Interviewer: What is the target, and where does the antibody sit on it?

Designer: It is a bacterial 4-carboxymuconolactone decarboxylase. The site covers the target's N-terminal tail and the helices and loops that follow. All structures and binding outcomes here are computed predictions, not experimental findings.

Interviewer: The target sequence is MTVKQTAGRDNLGKLAPQFAALNDDVLFGEVWARESTLSLHDRSMITIACLMTSGDFPQLKAHFKMGKDHGISKDEAVEIVTHLAFYAGWPKAWSAMALIKEVYGE

The starting antibody Fv is VH: EVQLVESGGGLVKPGGSLKLSCTASGFTFKEHHMSWVRQTPEKRLEWVAFINTGGTKTYYPDTVKGRFTISRDNAENTLYLQMSSLKSEDTAIYYCARIRRMAYDYWGLGTTLTVSS VL: DIQMTQSPSSLSASLGGRVTITCKASQDIHNALAWYQHKPGKGPRLLIHYANKLQPGIPSRFSGSGSGRDYSFSISNLEPEDVATYYCLQDLYDYSFGAGTKLELK

Structure prediction before any mutation:
């Protein structure tokens, strides 16, 4: 059982322990923890938008999964990608839709 | 100045219940994860509960899981520990601890629970 | 569960001297380690976070080092105020403490 995000340490703890600690303890342990200022739902929406626009699809898939846990419905995820297709470009939107199918099903 | 003040300790018989409180001041309480940590008579420190900033996630070691419930009231800057089915091994000084960068950076003075016939 | 083996259990040293306390983790904890000072009648005080990062306001005569499973804590130029019990804490996935080291001055 874990009380915090551990993806940084689990994947990069040997190679980059300080990077891993900043990811787990500061990014997720402090920035994401400020839920009263900006909800987890809204934080996931803006993070998804950023990652889709930059084309960081492995991280985008992880953040669709987190967004689902934070209350982003499949319909909302589809609408986010549909909206952003007109700003970030259609090929990236097609790739993002494929990730929605993997995370939400259908 | 960061202050954490625990209260509600006392003497309880085995099987009994007790609720501890911790009043926080000098910092933005709702922005911090919080924890309860106890010091046993043998001077060992043991983590007993964790709660995230919003109170939506709680975690417990197996020794207290199912018997202890951590909660918080962010409007009143107060942390709680509801304890039930108390055992003699729960006898300890209970500390309220603030978390920063996932470590305990400030602690209260503690409140003493004694579980005895 | 990650177990922390702290040694020695007690030590006595001369004013102005230097002491070293060790903690060994049952597995690699990737520098997720803190050191605390505990005096009777008070709550523990954080001295060092992330194995070697001094907390603001803590004198530089306190230091930490180590990596992997093996960590050390040292006090140089010992002063009377350093009489206390010292604990390590791992915070990798959850929290567990070393058994403590009681420091006395001769």
């Amino acid at each position: 059982m874990t009380v915090k995000q551990t993806a940084g340490r689990d994947n990069l703890g040997k190679l980059a322990p300080q990077f891993a600690a900043l990811n787990d303890d500061v990014l997720f342990g402090e920035v994401w923890a400020r839920e009263s200022t900006l909800s987890l739902h809204d934080r996931s929406m803006i993070t998804i938008a950023c990652l889709m626009t930059s084309g960081d699809f492995p991280q985008l898939k992880a953040h669709f999964k987190m967004g689902k846990d934070h209350g982003i419905s499949k319909d909302e995820a589809v609408e986010i990608v549909t909206h952003l297709a007109f700003y970030a470009g259609w090929p990236k939107a097609w790739s993002a839709m494929a990730l929605i199918k993997e995370v939400y099903g259908e | 100045e960061v202050q954490l003040v625990e209260s509600g300790g006392g003497l309880v018989k085995p099987g009994g219940s007790l609720k501890l409180s911790c009043t926080a001041s000098g910092f933005t309480f709702k922005e911090h994860h919080m924890s309860w940590v106890r010091q046993t008579p043998e001077k060992r420190l043991e983590w007993v509960a964790f709660i995230n900033t919003g109170g939506t996630k709680t975690y417990y070691p197996d020794t207290v899981k199912g018997r202890f419930t951590i909660s918080r009231d962010n409007a009143e800057n107060t942390l709680y520990l509801q304890m039930s089915s108390l055992k003699s091994e729960d006898t300890a000084i209970y500390y309220c601890a603030r978390i920063r960068r996932m470590a305990y950076d400030y602690w209260g003075l503690g409140t003493t629970l004694t579980v005895s016939s | 569960d990650i177990q922390m083996t702290q040694s020695p259990s007690s030590l006595s040293a001369s004013l102005g001297g230097r002491v070293t306390i060790t903690c060994k983790a049952s597995q690699d904890i990737h520098n997720a380690l803190a050191w605390y000072q505990h005096k009777p009648g008070k709550g523990p005080r954080l001295l060092i976070h992330y194995a070697n990062k001094l907390q603001p306001g803590i004198p530089s005569r306190f230091s930490g080092s180590g990596s992997g499973r093996d960590y050390s804590f040292s006090i140089s130029n010992l002063e009377p105020e350093d009489v206390a019990t010292y604990y390590c804490l791992q915070d990798l996935y959850d929290y567990s403490f070393g058994a403590g080291t009681k420091l006395e001055l001769k």

Numbering runs sequentially along each chain. One candidate puts phenylalanine in place of both heavy Tyr59, which rests on target Met1 and Val3, and heavy Arg100, which grazes target Glu30. Would that mature affinity?

Designer: No, predicted affinity erodes sharply, and the model finds no reliable pose. Losing a hydroxyl or a positive charge could matter, but the two swaps cannot be separated.

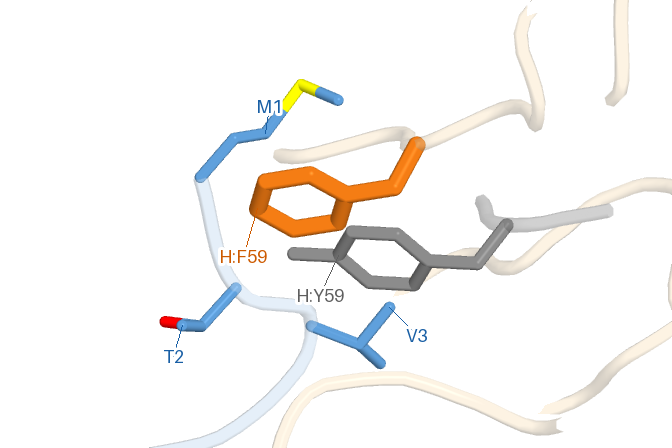
Phenylalanine in place of heavy Tyr59 near target Met1, Thr2 and Val3, with the old side chain gray, the new orange and the target blue. Dashes in these pictures mark polar contacts in a single prediction; a bond that most other predictions lack is treated as absent in the text.

Interviewer: Take serine in place of heavy Glu31, which salt-bridges target Arg34, and aspartate in place of heavy Met102, which lies against target Lys4, Asp25 and Gly29. Which way does binding move?

Designer: Steeply downward in the prediction, with no dependable pose. A new carboxylate near target Asp25 may be repelled, though either swap could be responsible.

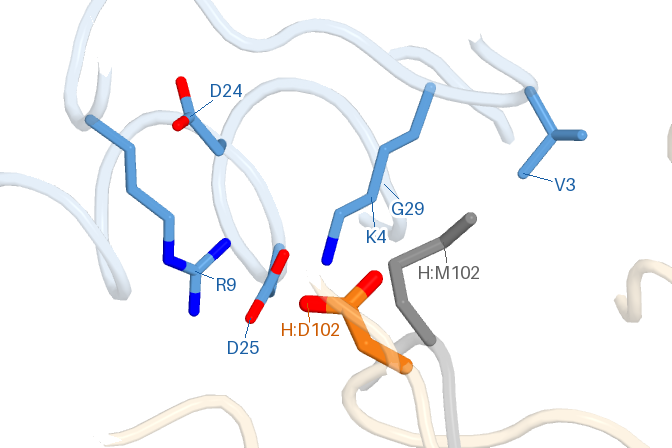
Aspartate in place of heavy Met102, overlaid on the earlier pose near target Lys4, Asp25 and Gly29.

Interviewer: How about asparagine in place of heavy Glu31, with tyrosine in place of light His30? That CDR-L1 histidine touches target Arg9 and Gly13, hydrogen-bonding to the glycine's backbone. Stronger, weaker or unchanged?

Designer: A stronger predicted binder, so this becomes the current lead. Heavy Asn31 still touches target Arg34, without the salt bridge. Light Tyr30 gives up the hydrogen bond but extends its packing to target Lys14. The broader ring may help, though neither swap is isolated.

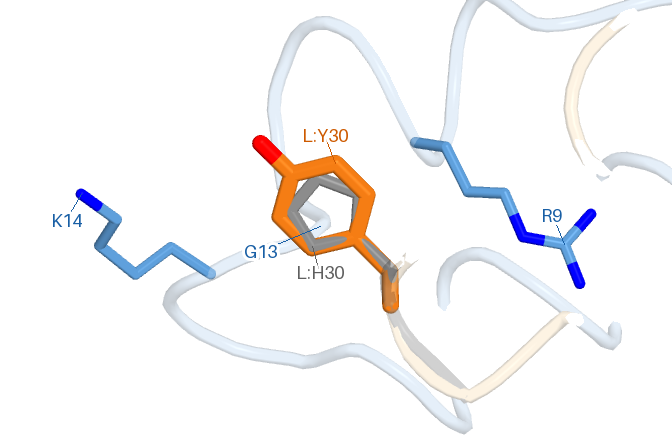
Tyrosine in place of light His30 beside target Arg9, Gly13 and Lys14.

Interviewer: What is the effect of tyrosine in place of heavy Arg100, at the edge of target Glu30, plus proline in place of light Asp28, which has no lasting target contact?

Designer: Negative, and heavily so in the model. Heavy Tyr100 packs against and hydrogen-bonds to target Glu30, while heavy Arg101 trades its backbone bond to that glutamate for a salt bridge. Light Pro28 stays clear of the target. These contacts don't explain the drop.

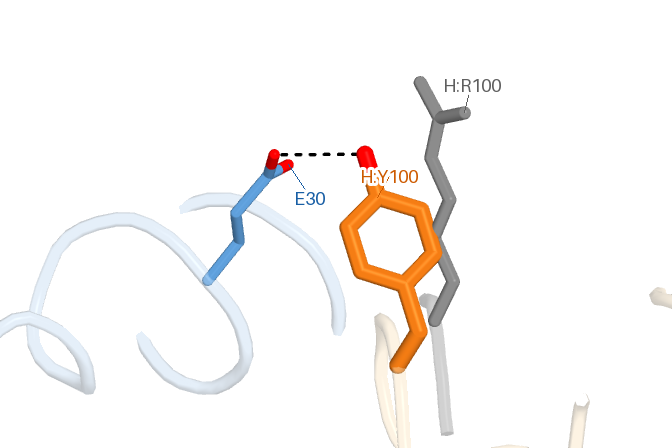
Tyrosine in place of heavy Arg100 beside target Glu30.

Interviewer: Heavy His33, in CDR-H1, hydrogen-bonds to the backbone of target Gly29. Is tyrosine in its place better, worse or the same?

Designer: Worse than the current lead, the model says. Tyrosine leans on target Ala33 but loses the bond, which probably depends on histidine's well-placed ring nitrogen.

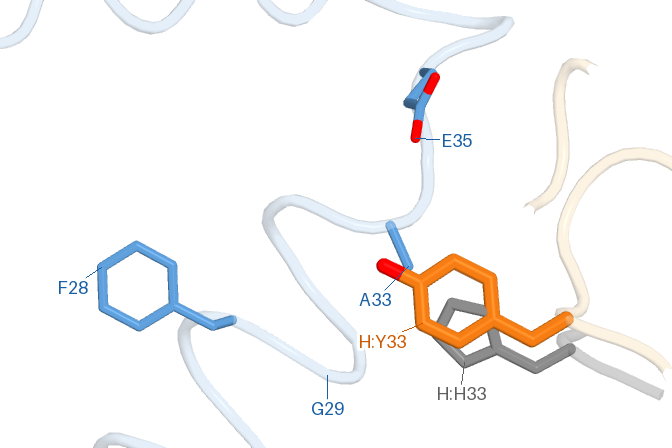
Tyrosine in place of heavy His33 near target Gly29 and Ala33.

Interviewer: Is leucine in place of heavy Tyr59, the CDR-H2 contact for target Met1 and Val3, harmful or helpful?

Designer: Neither, by prediction, so the current lead stays. Leucine covers both residues plus target Thr2, and heavy Met102 shifts from target Gly29 to Val3. This greasy patch apparently doesn't require an aromatic ring.

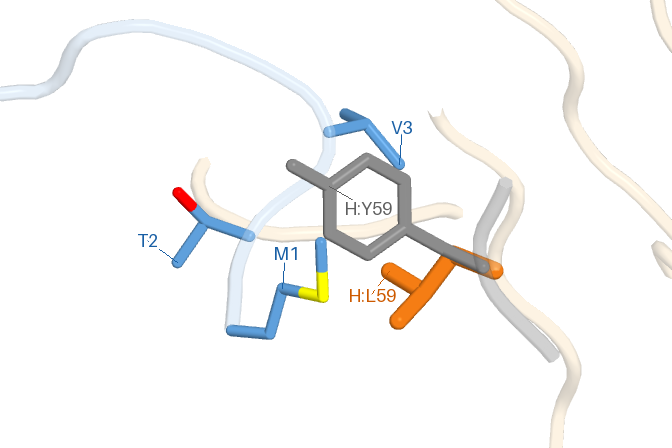
Leucine in place of heavy Tyr59 against target Met1, Thr2 and Val3.

Interviewer: Would tryptophan in place of that same Tyr59 mature affinity, together with serine in place of heavy Thr53, which touches target Ala33 and bonds to its backbone?

Designer: No, computed affinity falls a long way, and no convincing pose emerges. Tryptophan may be too bulky, or threonine's methyl may be missed.

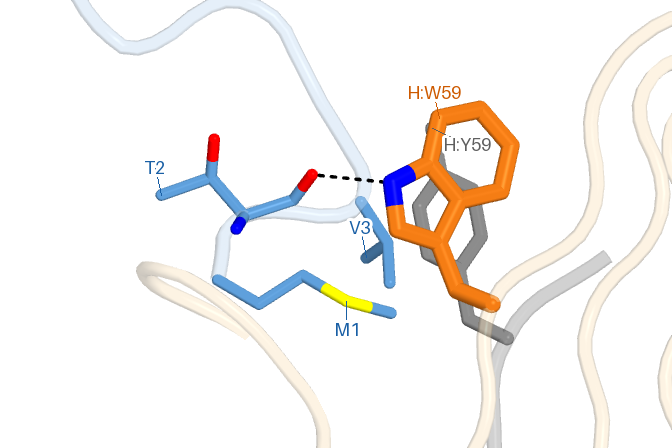
Tryptophan in place of heavy Tyr59 near target Met1, Thr2 and Val3.

Interviewer: Light Tyr30 lies across target Arg9, Gly13 and Lys14. Where does phenylalanine in its place take binding?

Designer: In no clear direction, as modelled, and tyrosine stays. Phenylalanine keeps the same contacts, suggesting that the ring does the work and the hydroxyl is dispensable.

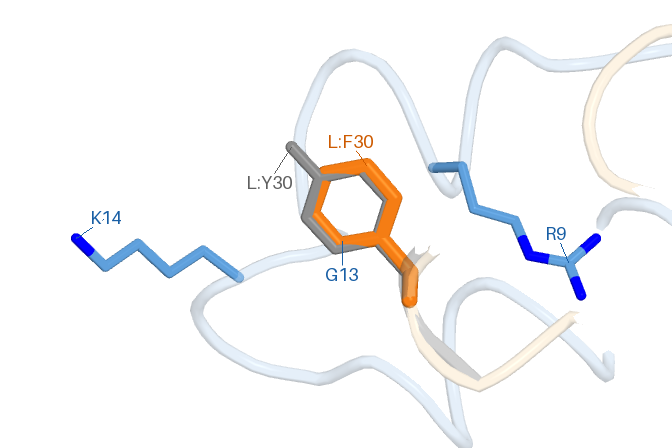
Phenylalanine in place of light Tyr30 beside target Arg9, Gly13 and Lys14.

Interviewer: Consider histidine back in place of light Tyr30, and proline in place of light Tyr93. That CDR-L3 residue touches target Thr2 and Thr6, bonds to Asp10, and pairs backbones with Val3. Stronger, weaker or unchanged?

Designer: Weaker, by prediction. Histidine regains the bond to target Gly13 but loses Lys14. Proline keeps only target Thr2, and its missing amide hydrogen may explain the broken backbone pairing. Light Tyr50 also shifts its bonding from target Pro17 and Gln18 to Asp25. Either swap could contribute.

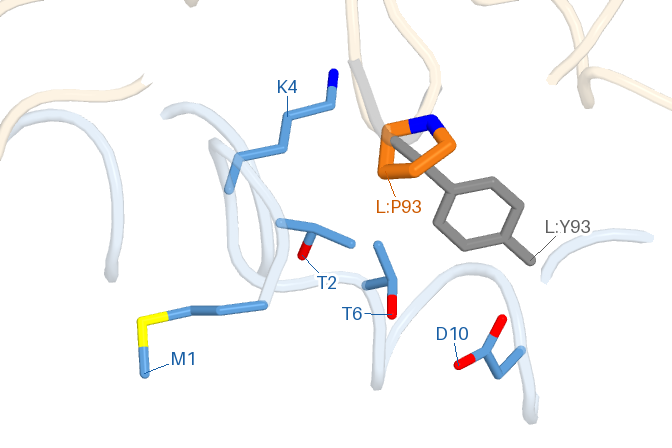
Proline in place of light Tyr93 near target Thr2, Thr6 and Asp10.

Interviewer: What is the effect of asparagine alone in place of light Tyr30, on that Arg9-to-Lys14 stretch of the target?

Designer: Strongly negative in the model. Asparagine reaches only target Gly13. It is probably too small and polar to lie along the arginine and lysine side chains as tyrosine and phenylalanine do.

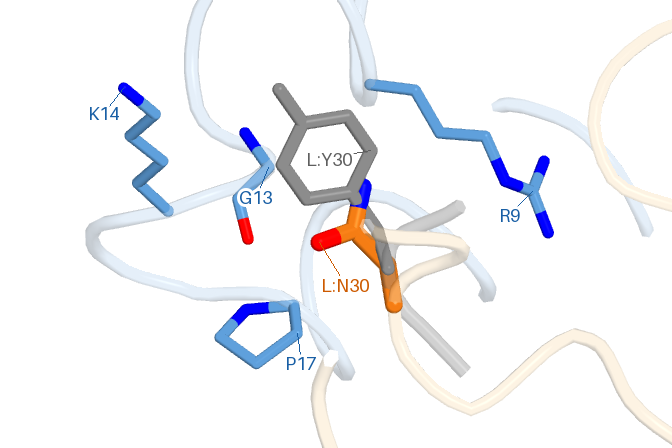
Asparagine in place of light Tyr30 near target Arg9, Gly13 and Lys14.

Interviewer: How does the current lead compare with a candidate carrying histidine in place of light Tyr30 and asparagine in place of heavy His33, the partner of target Gly29?

Designer: The candidate is predicted to be much worse, with no trustworthy pose. Asparagine can donate hydrogen bonds but may fall short of the target backbone, and the smaller light-chain ring could add to the loss.

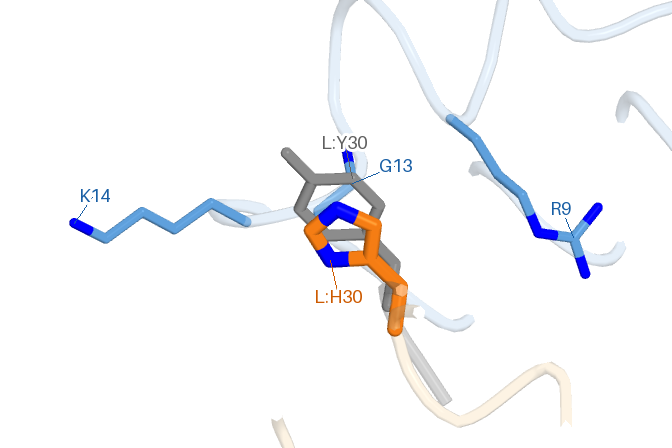
Histidine in place of light Tyr30 near target Arg9, Gly13 and Lys14.

Interviewer: Take histidine in place of heavy Asn52, which brushes target Glu35, and phenylalanine in place of light Tyr95, which rests on target Val3. Harmful or helpful?

Designer: Harmful, the prediction says. Heavy His52 packs against and bonds to target Glu35, and light Phe95 keeps Val3. However, heavy His33 loses its bond to target Gly29, which may outweigh the new contact.

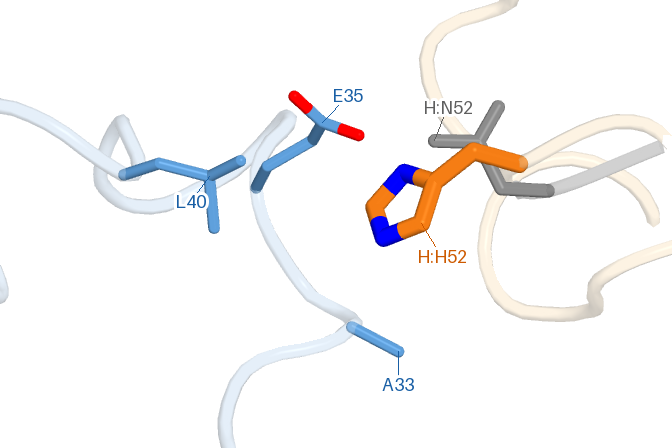
Histidine in place of heavy Asn52 near target Ala33 and Glu35.

Interviewer: Would affinity mature with glutamine in place of heavy Tyr59 and glycine in place of light Tyr93, both lying along the target's tail?

Designer: No, modelled affinity erodes. Glutamine still touches target Met1 and Val3. Glycine keeps the backbone pairing with target Val3 but loses Thr2, Thr6 and Asp10, and light Tyr50 again moves to target Asp25. Backbone pairing alone may be insufficient, though glutamine could share the blame.

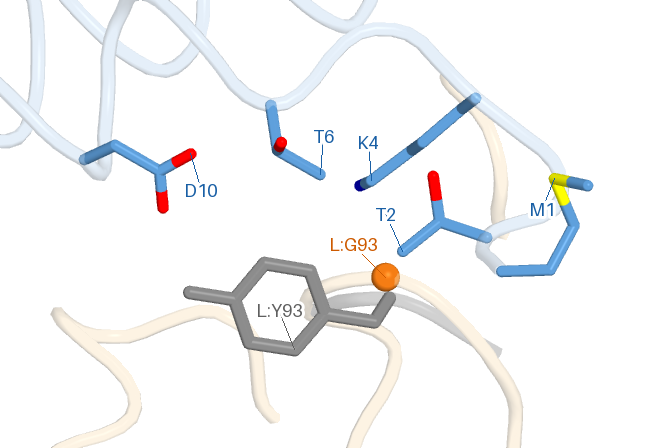
Glycine in place of light Tyr93 near target Thr2, Thr6 and Asp10.

Interviewer: Which way does binding go with phenylalanine in place of light Tyr30 and lysine in place of light Leu92, both of which touch target Arg9?

Designer: Far downward, as computed. Phenylalanine keeps its contacts and was neutral alone, which points to lysine. It only skims target Lys4, Thr6, Arg9 and Asp10, probably trading useful packing for repulsion from the basic residues.

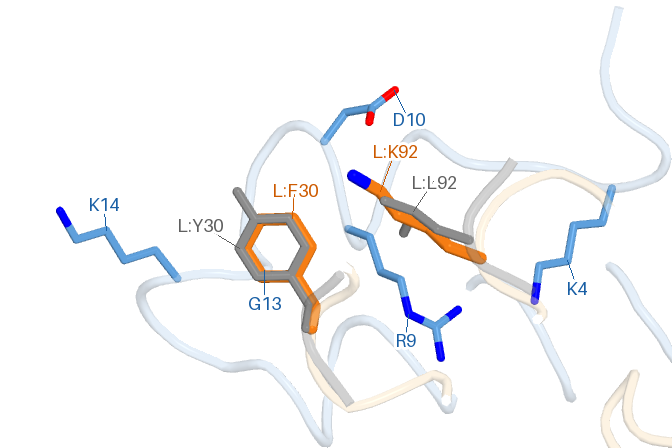
Phenylalanine in place of light Tyr30 and lysine in place of light Leu92, near target Lys4, Arg9, Asp10 and Lys14.

Interviewer: Where would you sort phenylalanine in place of heavy His33, which bonds to target Gly29?

Designer: Among the weaker predicted binders. Like tyrosine, it touches target Ala33 and loses the backbone bond. Heavy Arg101 gains a salt bridge to target Glu30, apparently without making up the difference.

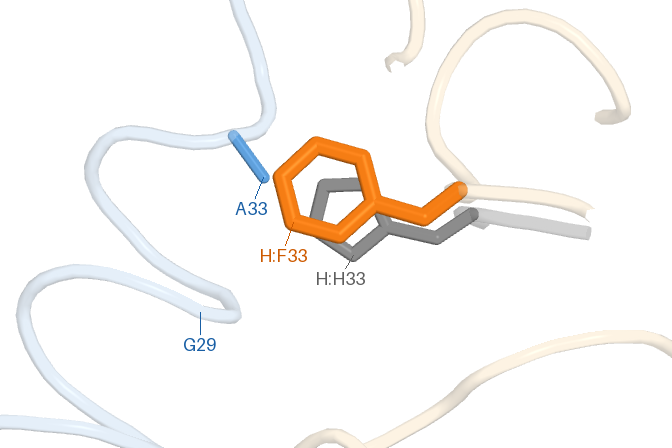
Phenylalanine in place of heavy His33 near target Gly29 and Ala33.

Interviewer: What is the effect of serine in place of heavy Asn31, against target Arg34, with tryptophan in place of light Asp94, which grazes target Met1 and Val3?

Designer: Very negative in the prediction, and the pose is uncertain. Tryptophan might crowd the tail, but both candidates with heavy Ser31 lack a reliable pose, so serine is also suspect.

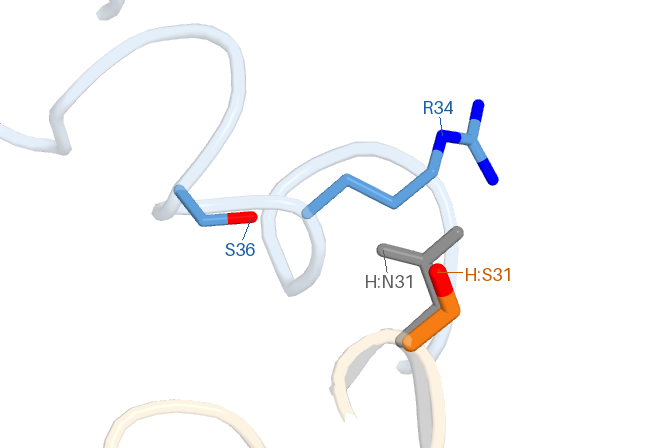
Serine in place of heavy Asn31, overlaid on the earlier pose near target Arg34 and Ser36.

Interviewer: Take tyrosine in place of light Leu92, against target Arg9, and arginine in place of light Tyr93, which bonds to target Val3 and Asp10. Better, worse or the same?

Designer: Better in the model, and both swaps enter the current lead. Light Tyr92 keeps the packing on target Arg9 and adds a hydrogen bond to Asp10. Light Arg93 gives up target Thr2 and Thr6 but retains the backbone pairing and salt-bridges Asp10. Light Ala32 now meets target Arg9, and heavy His33 meets Ala33. Engaging the aspartate from both positions plausibly helps, though the credit cannot be divided.

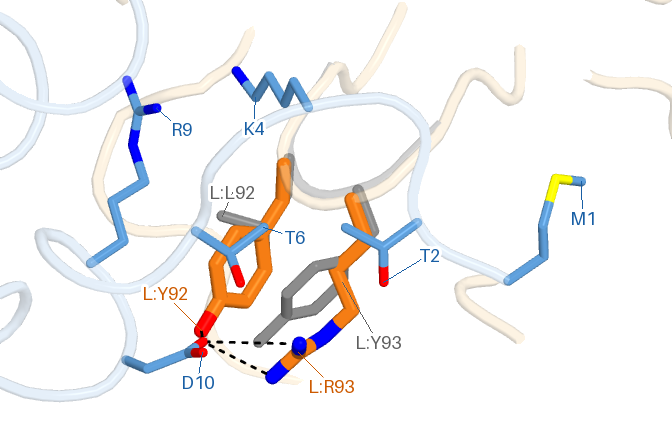
Tyrosine in place of light Leu92 and arginine in place of light Tyr93, near target Thr6, Arg9 and Asp10.

Interviewer: Heavy Tyr104, in CDR-H3, makes no persistent target contact. Is phenylalanine in its place harmful or helpful?

Designer: Helpful, by prediction, so it is carried forward. Phenylalanine also stays off the target, and heavy His33 loses its touch on target Ala33. The contacts don't account for the gain.

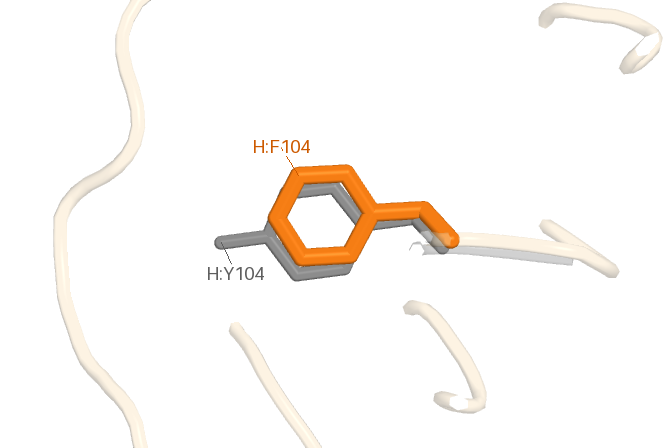
Phenylalanine in place of heavy Tyr104, with no target residue close enough to show.

Interviewer: Which design is best overall?

Designer: That one, with heavy Asn31 and Phe104 and light Tyr30, Tyr92 and Arg93. It has a confidently modelled interface and is predicted to bind far better than the start.

Its sequence is VH: EVQLVESGGGLVKPGGSLKLSCTASGFTFKNHHMSWVRQTPEKRLEWVAFINTGGTKTYYPDTVKGRFTISRDNAENTLYLQMSSLKSEDTAIYYCARIRRMAFDYWGLGTTLTVSS VL: DIQMTQSPSSLSASLGGRVTITCKASQDIYNALAWYQHKPGKGPRLLIHYANKLQPGIPSRFSGSGSGRDYSFSISNLEPEDVATYYCLQDYRDYSFGAGTKLELK

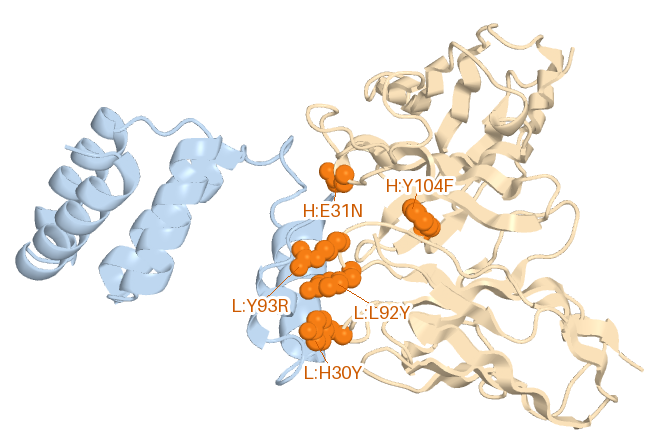
The final complex, with the target pale blue, the binder pale orange and the changed side chains as orange spheres.

Interviewer: So what does this target want from a binder?

Designer: The predictions favor a tyrosine or phenylalanine ring at light 30, across target Arg9, Gly13 and Lys14. They favor light Tyr92 and Arg93 together around target Asp10, with the backbone pairing to Val3 intact. Light Asp91 salt-bridges target Lys4, and light Tyr50 bonds to Asp25.

In the heavy chain, they favor His33 bonding to target Gly29, tyrosine or leucine at 59 joining Trp47 over target Met1 and Val3, and phenylalanine at 104. Heavy Thr53 holds target Ala33, while heavy Arg101 and Met102 cover the helix from target Asp25 to Glu30.

They argue against tyrosine or phenylalanine at heavy 33, asparagine at light 30 and lysine at light 92. Less certainly, since these swaps come in pairs, they discourage proline or glycine at light 93, an acid at heavy 102, replacing heavy Arg100, and tryptophan beside the target's tail.